# Side-chain preferences of a minibinder against an archaeal histone

The target was an archaeal histone family protein with the sequence: MPRKTLIIPKAPLARLMEHAGAQRVGKDACEELSGFLIDYALAVAKKASEIAQHAGRKTVNAGDVKLAAK

The starting design was an 89-residue minibinder: SNEPEAKLEAIAAGLGGVMNIFISIVKKYLNKLAEIIIKYDEEEIEEKAEEALDNILSEYDLSDEIKEDTKEIADSLFDIVVEAVEAAQ

The site was a largely helical, hydrophobic surface. Binder helix 1 lay against target Leu33, Phe36 and Tyr40, while helix 2 stretched from target Leu16 and Met17 to Val65. Helix 4 covered target Ile8 and Pro12, and its Asp69 formed a salt bridge with target Arg15. All structures and outcomes described here were computed, and none was measured in an experiment.

Each mutant was made from the working design, the best binder up to that point, and its mutations were kept only if it improved the prediction.

## 1. Positions 15, 19 and 69

Phenylalanine in place of Leu15, leucine in place of Met19 and glutamine in place of Asp69 together weakened predicted binding. Neutral Gln69 lost the salt bridge to target Arg15, a plausible cause. However, Leu19 also withdrew from target Leu16 and Met17, and the binder shifted, so the blame could not be assigned.

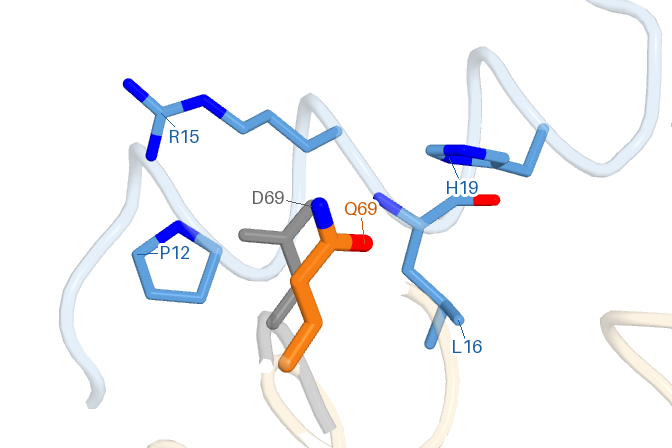
Glutamine (orange) in place of Asp69 (gray), with target Pro12, Arg15, Leu16 and His19 (blue). Only one of the repeated predictions is pictured each time, with dashes for its possible hydrogen bonds; a bond that most other predictions lack is treated as absent in the text.

## 2. Positions 11, 39 and 77

The computed effect of leucine in place of Ile11, asparagine in place of Lys39 and phenylalanine in place of Leu77 was detrimental. Leu11 lost target Phe36. Phe77 reached target Ala41, but binder Val81 lost that residue and target Ala45, suggesting that the larger ring displaced existing packing.

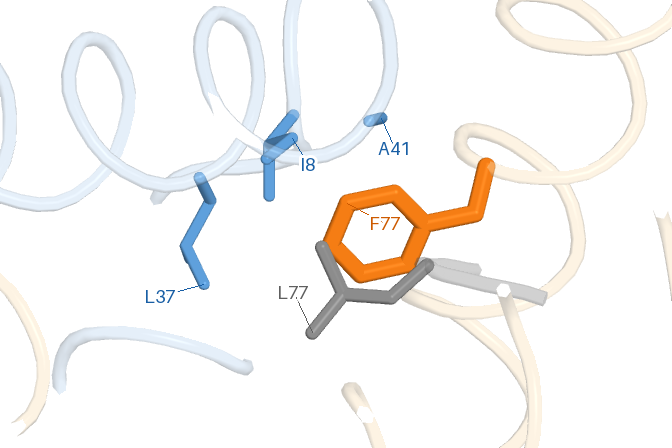
Phenylalanine in place of Leu77, with target Ile8, Leu37 and Ala41.

## 3. Positions 4, 38 and 39

Alanine in place of Pro4, asparagine in place of Ile38 and glycine in place of Lys39 were expected to leave the complex about as stable. Ala4 still met target Asp39 and Tyr40. Asn38 exchanged a hydrophobic contact with target Val65 for a possibly compensating hydrogen bond to the backbone of target Ala48.

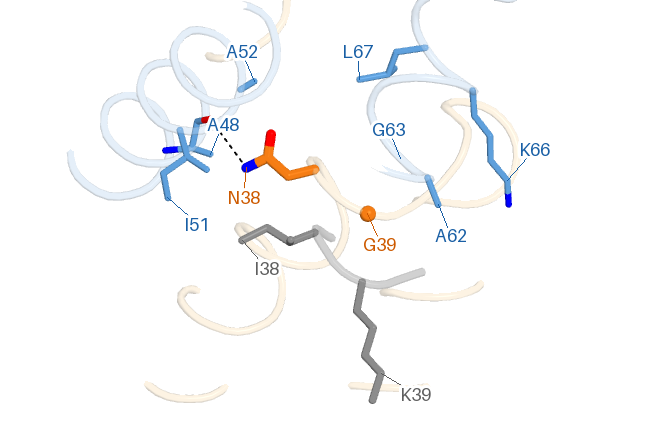
Asparagine and glycine in place of Ile38 and Lys39, with target Ala48, Ile51, Ala52 and Ala62.

## 4. Positions 4, 38 and 69

According to the model, lysine in place of Pro4, phenylalanine in place of Ile38 and arginine in place of Asp69 likely diminished binding. Lys4 gained a salt bridge with target Asp39 but left Tyr40, and Phe38 lost target Val65. Arg69 set a positive charge beside target Arg15, probably turning attraction into repulsion.

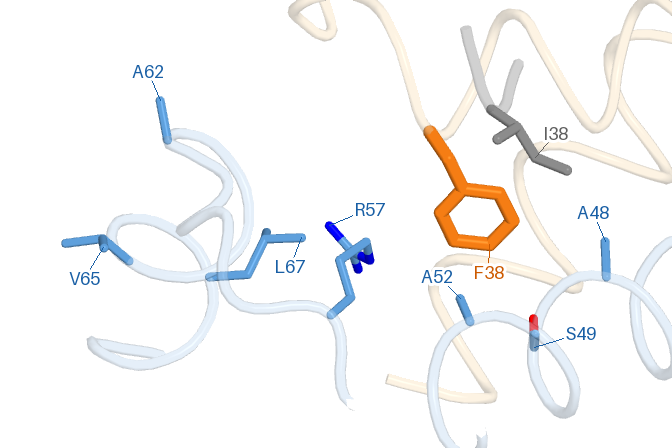
Phenylalanine in place of Ile38, with target Ala48, Ala52 and Val65.

## 5. Position 70

With phenylalanine in place of Thr70, predicted affinity was lower than in the working design. The ring settled against target Leu16, which threonine had only grazed, while binder Met19 lost Leu16 and binder Ile11 lost target Leu33. This disruption apparently outweighed the gains, including a salt bridge from binder Glu72 to target Arg15.

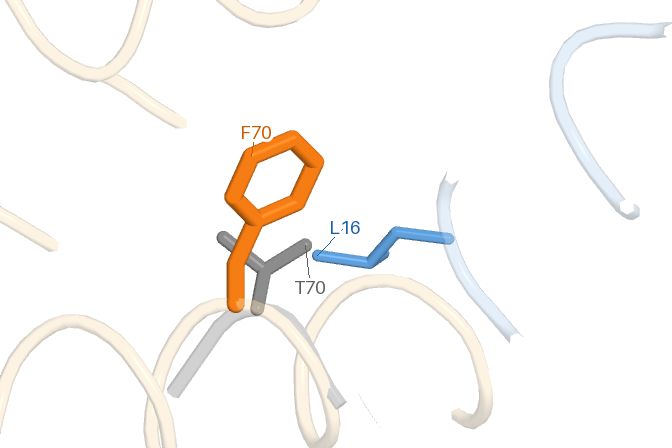
Phenylalanine in place of Thr70, with target Leu16.

## 6. Positions 18, 19 and 41

Isoleucine in place of Val18, with asparagine in place of both Met19 and Asp41, preserved predicted binding. Ile18 retained target His19 and Ala20. Asn19 gave up methionine's close contact with target Leu16, Met17 and Leu33, suggesting that it was dispensable in this setting.

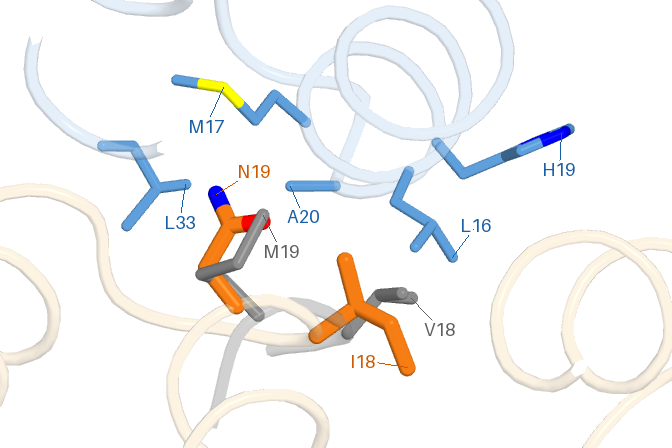
Asparagine and isoleucine in place of Met19 and Val18, with target Leu16, Met17, His19, Ala20 and Leu33.

## 7. Position 37

The modelled effect of tyrosine in place of Ile37 was neutral. Neither side chain engaged the target consistently, so the ring presumably had nothing to add.

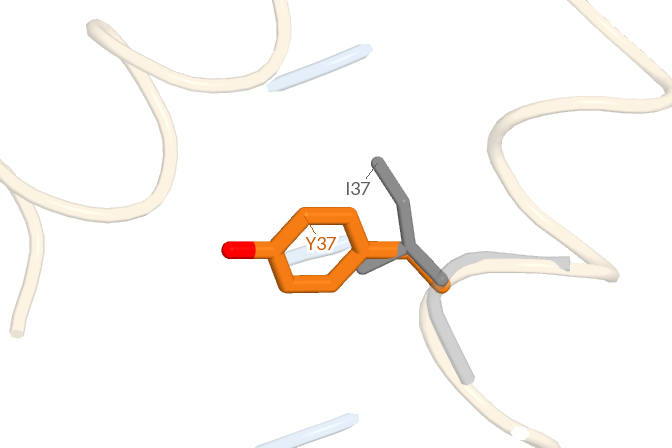
Tyrosine in place of Ile37, with the old binder overlaid on the new pose and no target residue close enough to draw.

## 8. Positions 30, 34 and 38

Isoleucine in place of Leu30, proline in place of Ala34 and valine in place of Ile38 were expected to leave binding essentially unchanged. Ile30 added target Val44, Pro34 met target Val44 and Ala48, and Val38 moved from target Val65 to Val60. Proline's tendency to strain a helix may have offset the added contact.

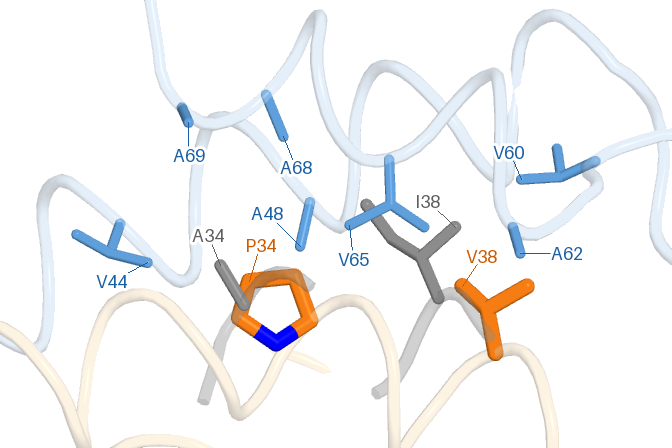
Valine and proline in place of Ile38 and Ala34, with target Val44, Ala48, Val60 and Val65.

## 9. Positions 8, 37 and 80

In the model, methionine in place of Leu8, glycine in place of Ile37 and serine in place of Ile80 likely diminished binding greatly. Met8 lost leucine's hold on target Phe36, Leu37 and Tyr40, and the small, polar Ser80 lost target Leu42. Removing hydrophobic anchors from separate helices offered an explanation, although glycine could also have destabilized binder helix 2.

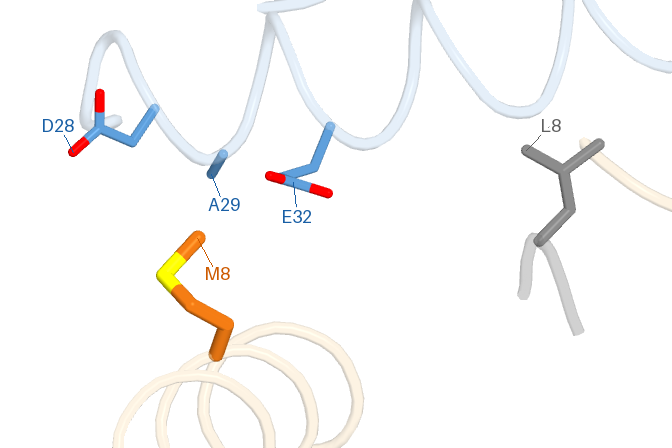
Methionine in place of Leu8, with the old binder overlaid on the new pose beside target Asp28, Ala29 and Glu32.

## 10. Position 31

With glutamine in place of Asn31, computed affinity seemed about the same. The longer amide rested on target Ala69, which asparagine had merely brushed, apparently too small a gain to matter.

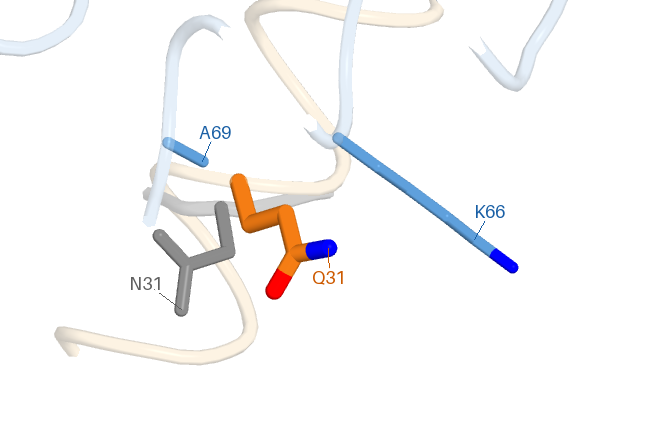
Glutamine in place of Asn31, with the old binder overlaid on the new pose beside target Lys66 and Ala69.

## 11. Position 39

Methionine in place of Lys39 preserved modelled binding. Neither residue made lasting contact with the target, which probably explained why the charge could be spared.

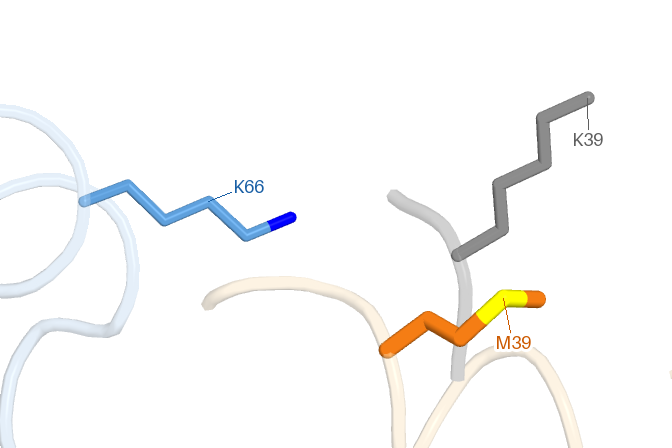
Methionine in place of Lys39, with target Lys66.

## 12. Position 7

The predicted effect of arginine in place of Lys7 was neutral. Lysine had lain against target Phe36, whereas arginine formed a salt bridge with target Glu32. The interactions appeared to be of similar worth.

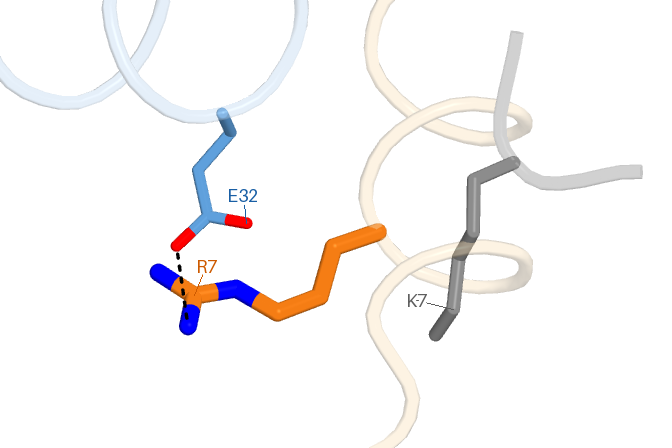
Arginine in place of Lys7, with the old binder overlaid on the new pose beside target Glu32.

## 13. Position 11

Phenylalanine in place of Ile11 was expected to strengthen the complex. The ring kept target Leu33 and Phe36 and extended to target Met17 and Glu32. It probably filled this mostly nonpolar patch better than isoleucine, outweighing the loss of contacts elsewhere with target Leu6 and Leu13. This mutant became the working design.

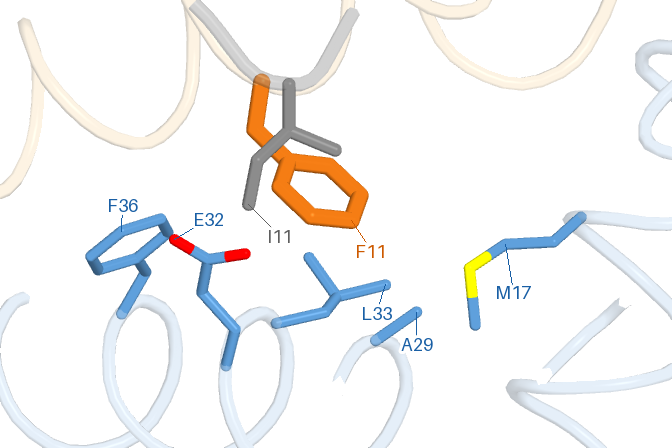
Phenylalanine in place of Ile11, with target Met17, Ala29, Glu32, Leu33 and Phe36.

## 14. Position 14

The model indicated that lysine in place of Gly14 likely had no effect on binding. Like glycine, lysine found no stable partner on the target, despite its length and charge.

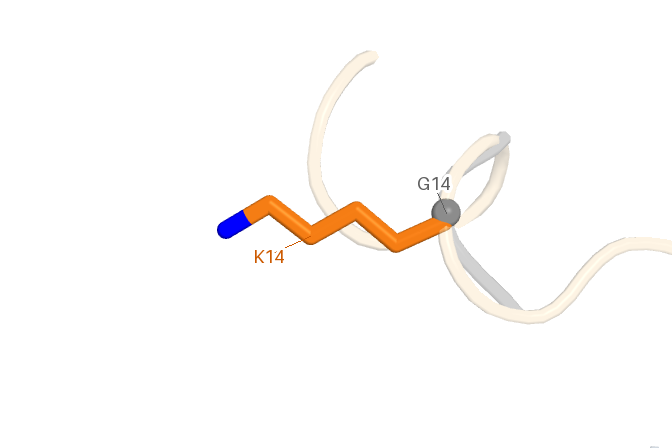
Lysine in place of Gly14, with no target residue close enough to draw.

## 15. Positions 7, 16 and 73

With tyrosine in place of Lys7, tryptophan in place of Gly16 and serine in place of Ile73, predicted affinity was far lower. The binder could not be placed reliably, leaving its new contacts unknown. Ile73 had covered target Ile8, Pro12 and Leu13, a nonpolar cluster that serine would probably suit poorly. Replacing the flexible loop glycine, or the lysine beside target Phe36, might also have contributed.

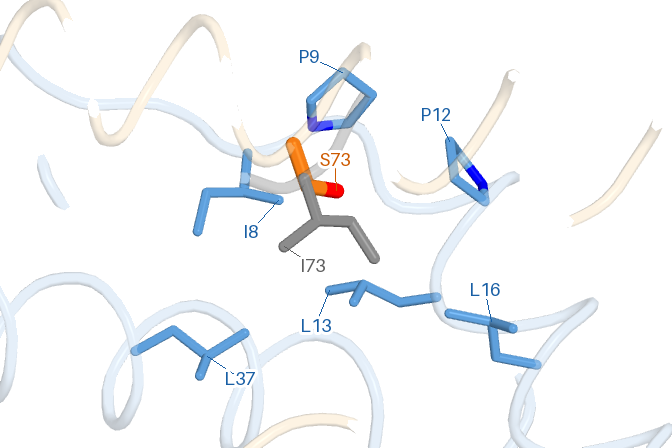
Serine in place of Ile73, with target Ile8, Pro12, Leu13 and Leu16.

## 16. Positions 15, 23 and 34

Isoleucine in place of Leu15, valine in place of Ile23 and methionine in place of Ala34 strengthened predicted binding. Ile15 retained target Met17, and Val23 made no consistent contact. Where alanine had only skimmed target Val44 and Ala48, Met34 lay against target Lys47 and Ala48. Its longer, flexible side chain was a plausible source of the gain, though it was not tested alone. All three mutations entered the working design.

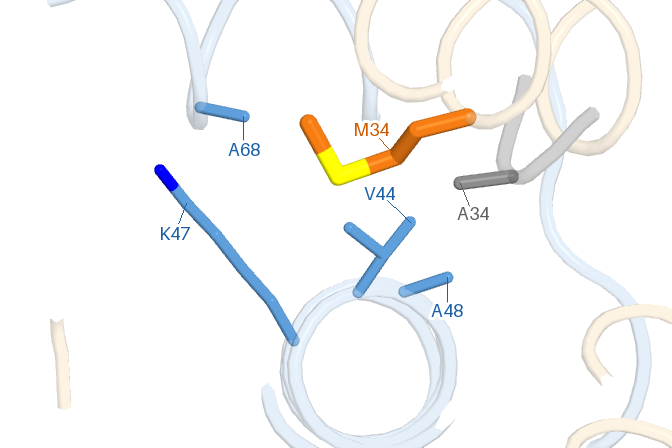
Methionine in place of Ala34, with target Val44, Lys47, Ala48 and Ala68.

## 17. Positions 4, 9 and 83

The computed effect of alanine in place of Pro4, with aspartate in place of both Glu9 and Glu83, was neutral. Ala4 again kept target Asp39 and Tyr40. Neither glutamate had engaged the target steadily in the working design, so shortening them presumably cost little.

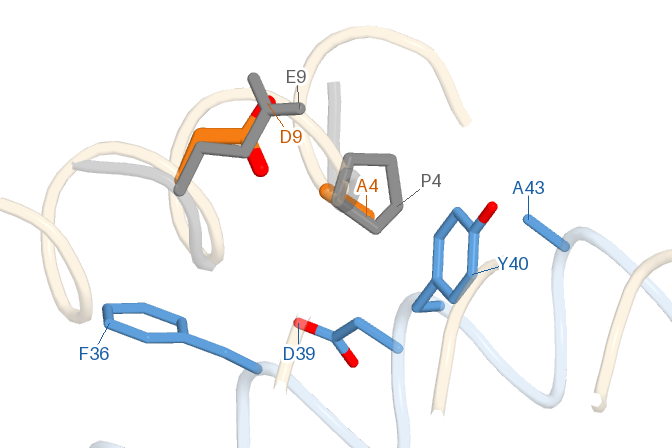
Alanine and aspartate in place of Pro4 and Glu9, with target Phe36, Asp39, Tyr40 and Ala43.

## 18. Positions 11, 27 and 35

Tyrosine in place of Phe11, valine in place of Lys27 and lysine in place of Glu35 were expected to weaken the complex. Tyr11 formed a hydrogen bond to the backbone of target Ala29, but both it and binder Ile15 lost target Met17. Val27 still met target Tyr40, and Lys35 remained unengaged. Accommodating the hydroxyl may have cost hydrophobic packing, although the other mutations could have contributed.

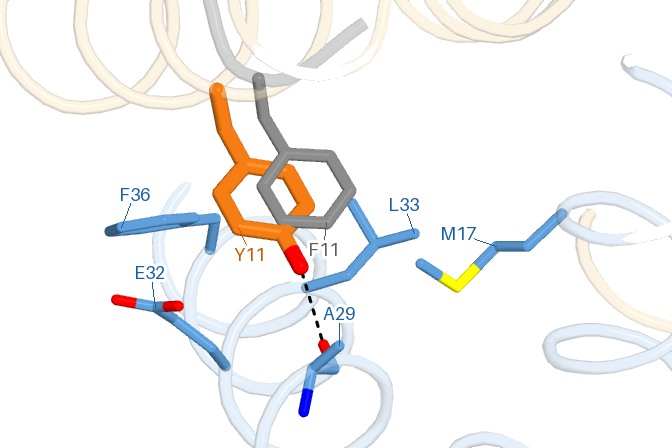
Tyrosine in place of Phe11, with target Met17, Ala29, Glu32, Leu33 and Phe36.

## The resulting design and the target's preferences

Mutant 16, carrying Phe11, Ile15, Val23 and Met34, had the best predicted binding and a confidently modelled interface: SNEPEAKLEAFAAGIGGVMNIFVSIVKKYLNKLMEIIIKYDEEEIEEKAEEALDNILSEYDLSDEIKEDTKEIADSLFDIVVEAVEAAQ

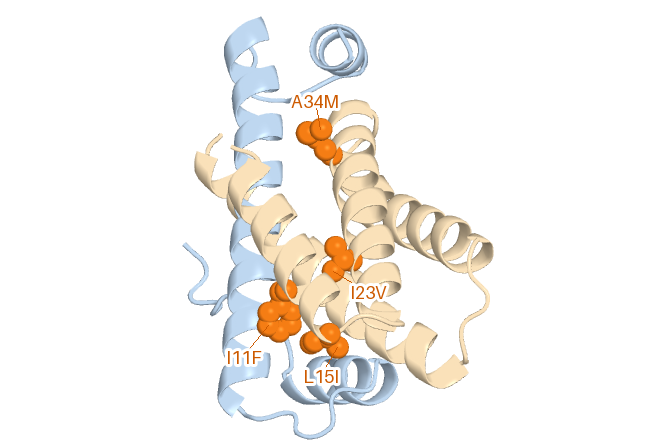
The final complex, with the target pale blue, the binder pale orange and side chains differing from the start as orange spheres.

The predictions favored hydrophobic side chains fitted to the target's nonpolar patches. The clearest case was phenylalanine at binder position 11, spanning target Met17, Leu33 and Phe36. Combined mutations gave less direct support for methionine at 34 against target Lys47 and Ala48, for the aliphatic binder residues Leu8, Ile73 and Ile80, and for aspartate at 69 opposite target Arg15. Binder positions 14, 31, 37 and 39 each tolerated a lone substitution without benefit.

The predictions disfavored phenylalanine at binder position 70 and, less certainly, at 38 or 77. They also went against mutants with leucine or tyrosine at 11, methionine at 8, serine at 73 or 80, or no negative charge at 69. An added hydrogen bond or salt bridge did not improve predicted binding when existing packing was lost alongside it.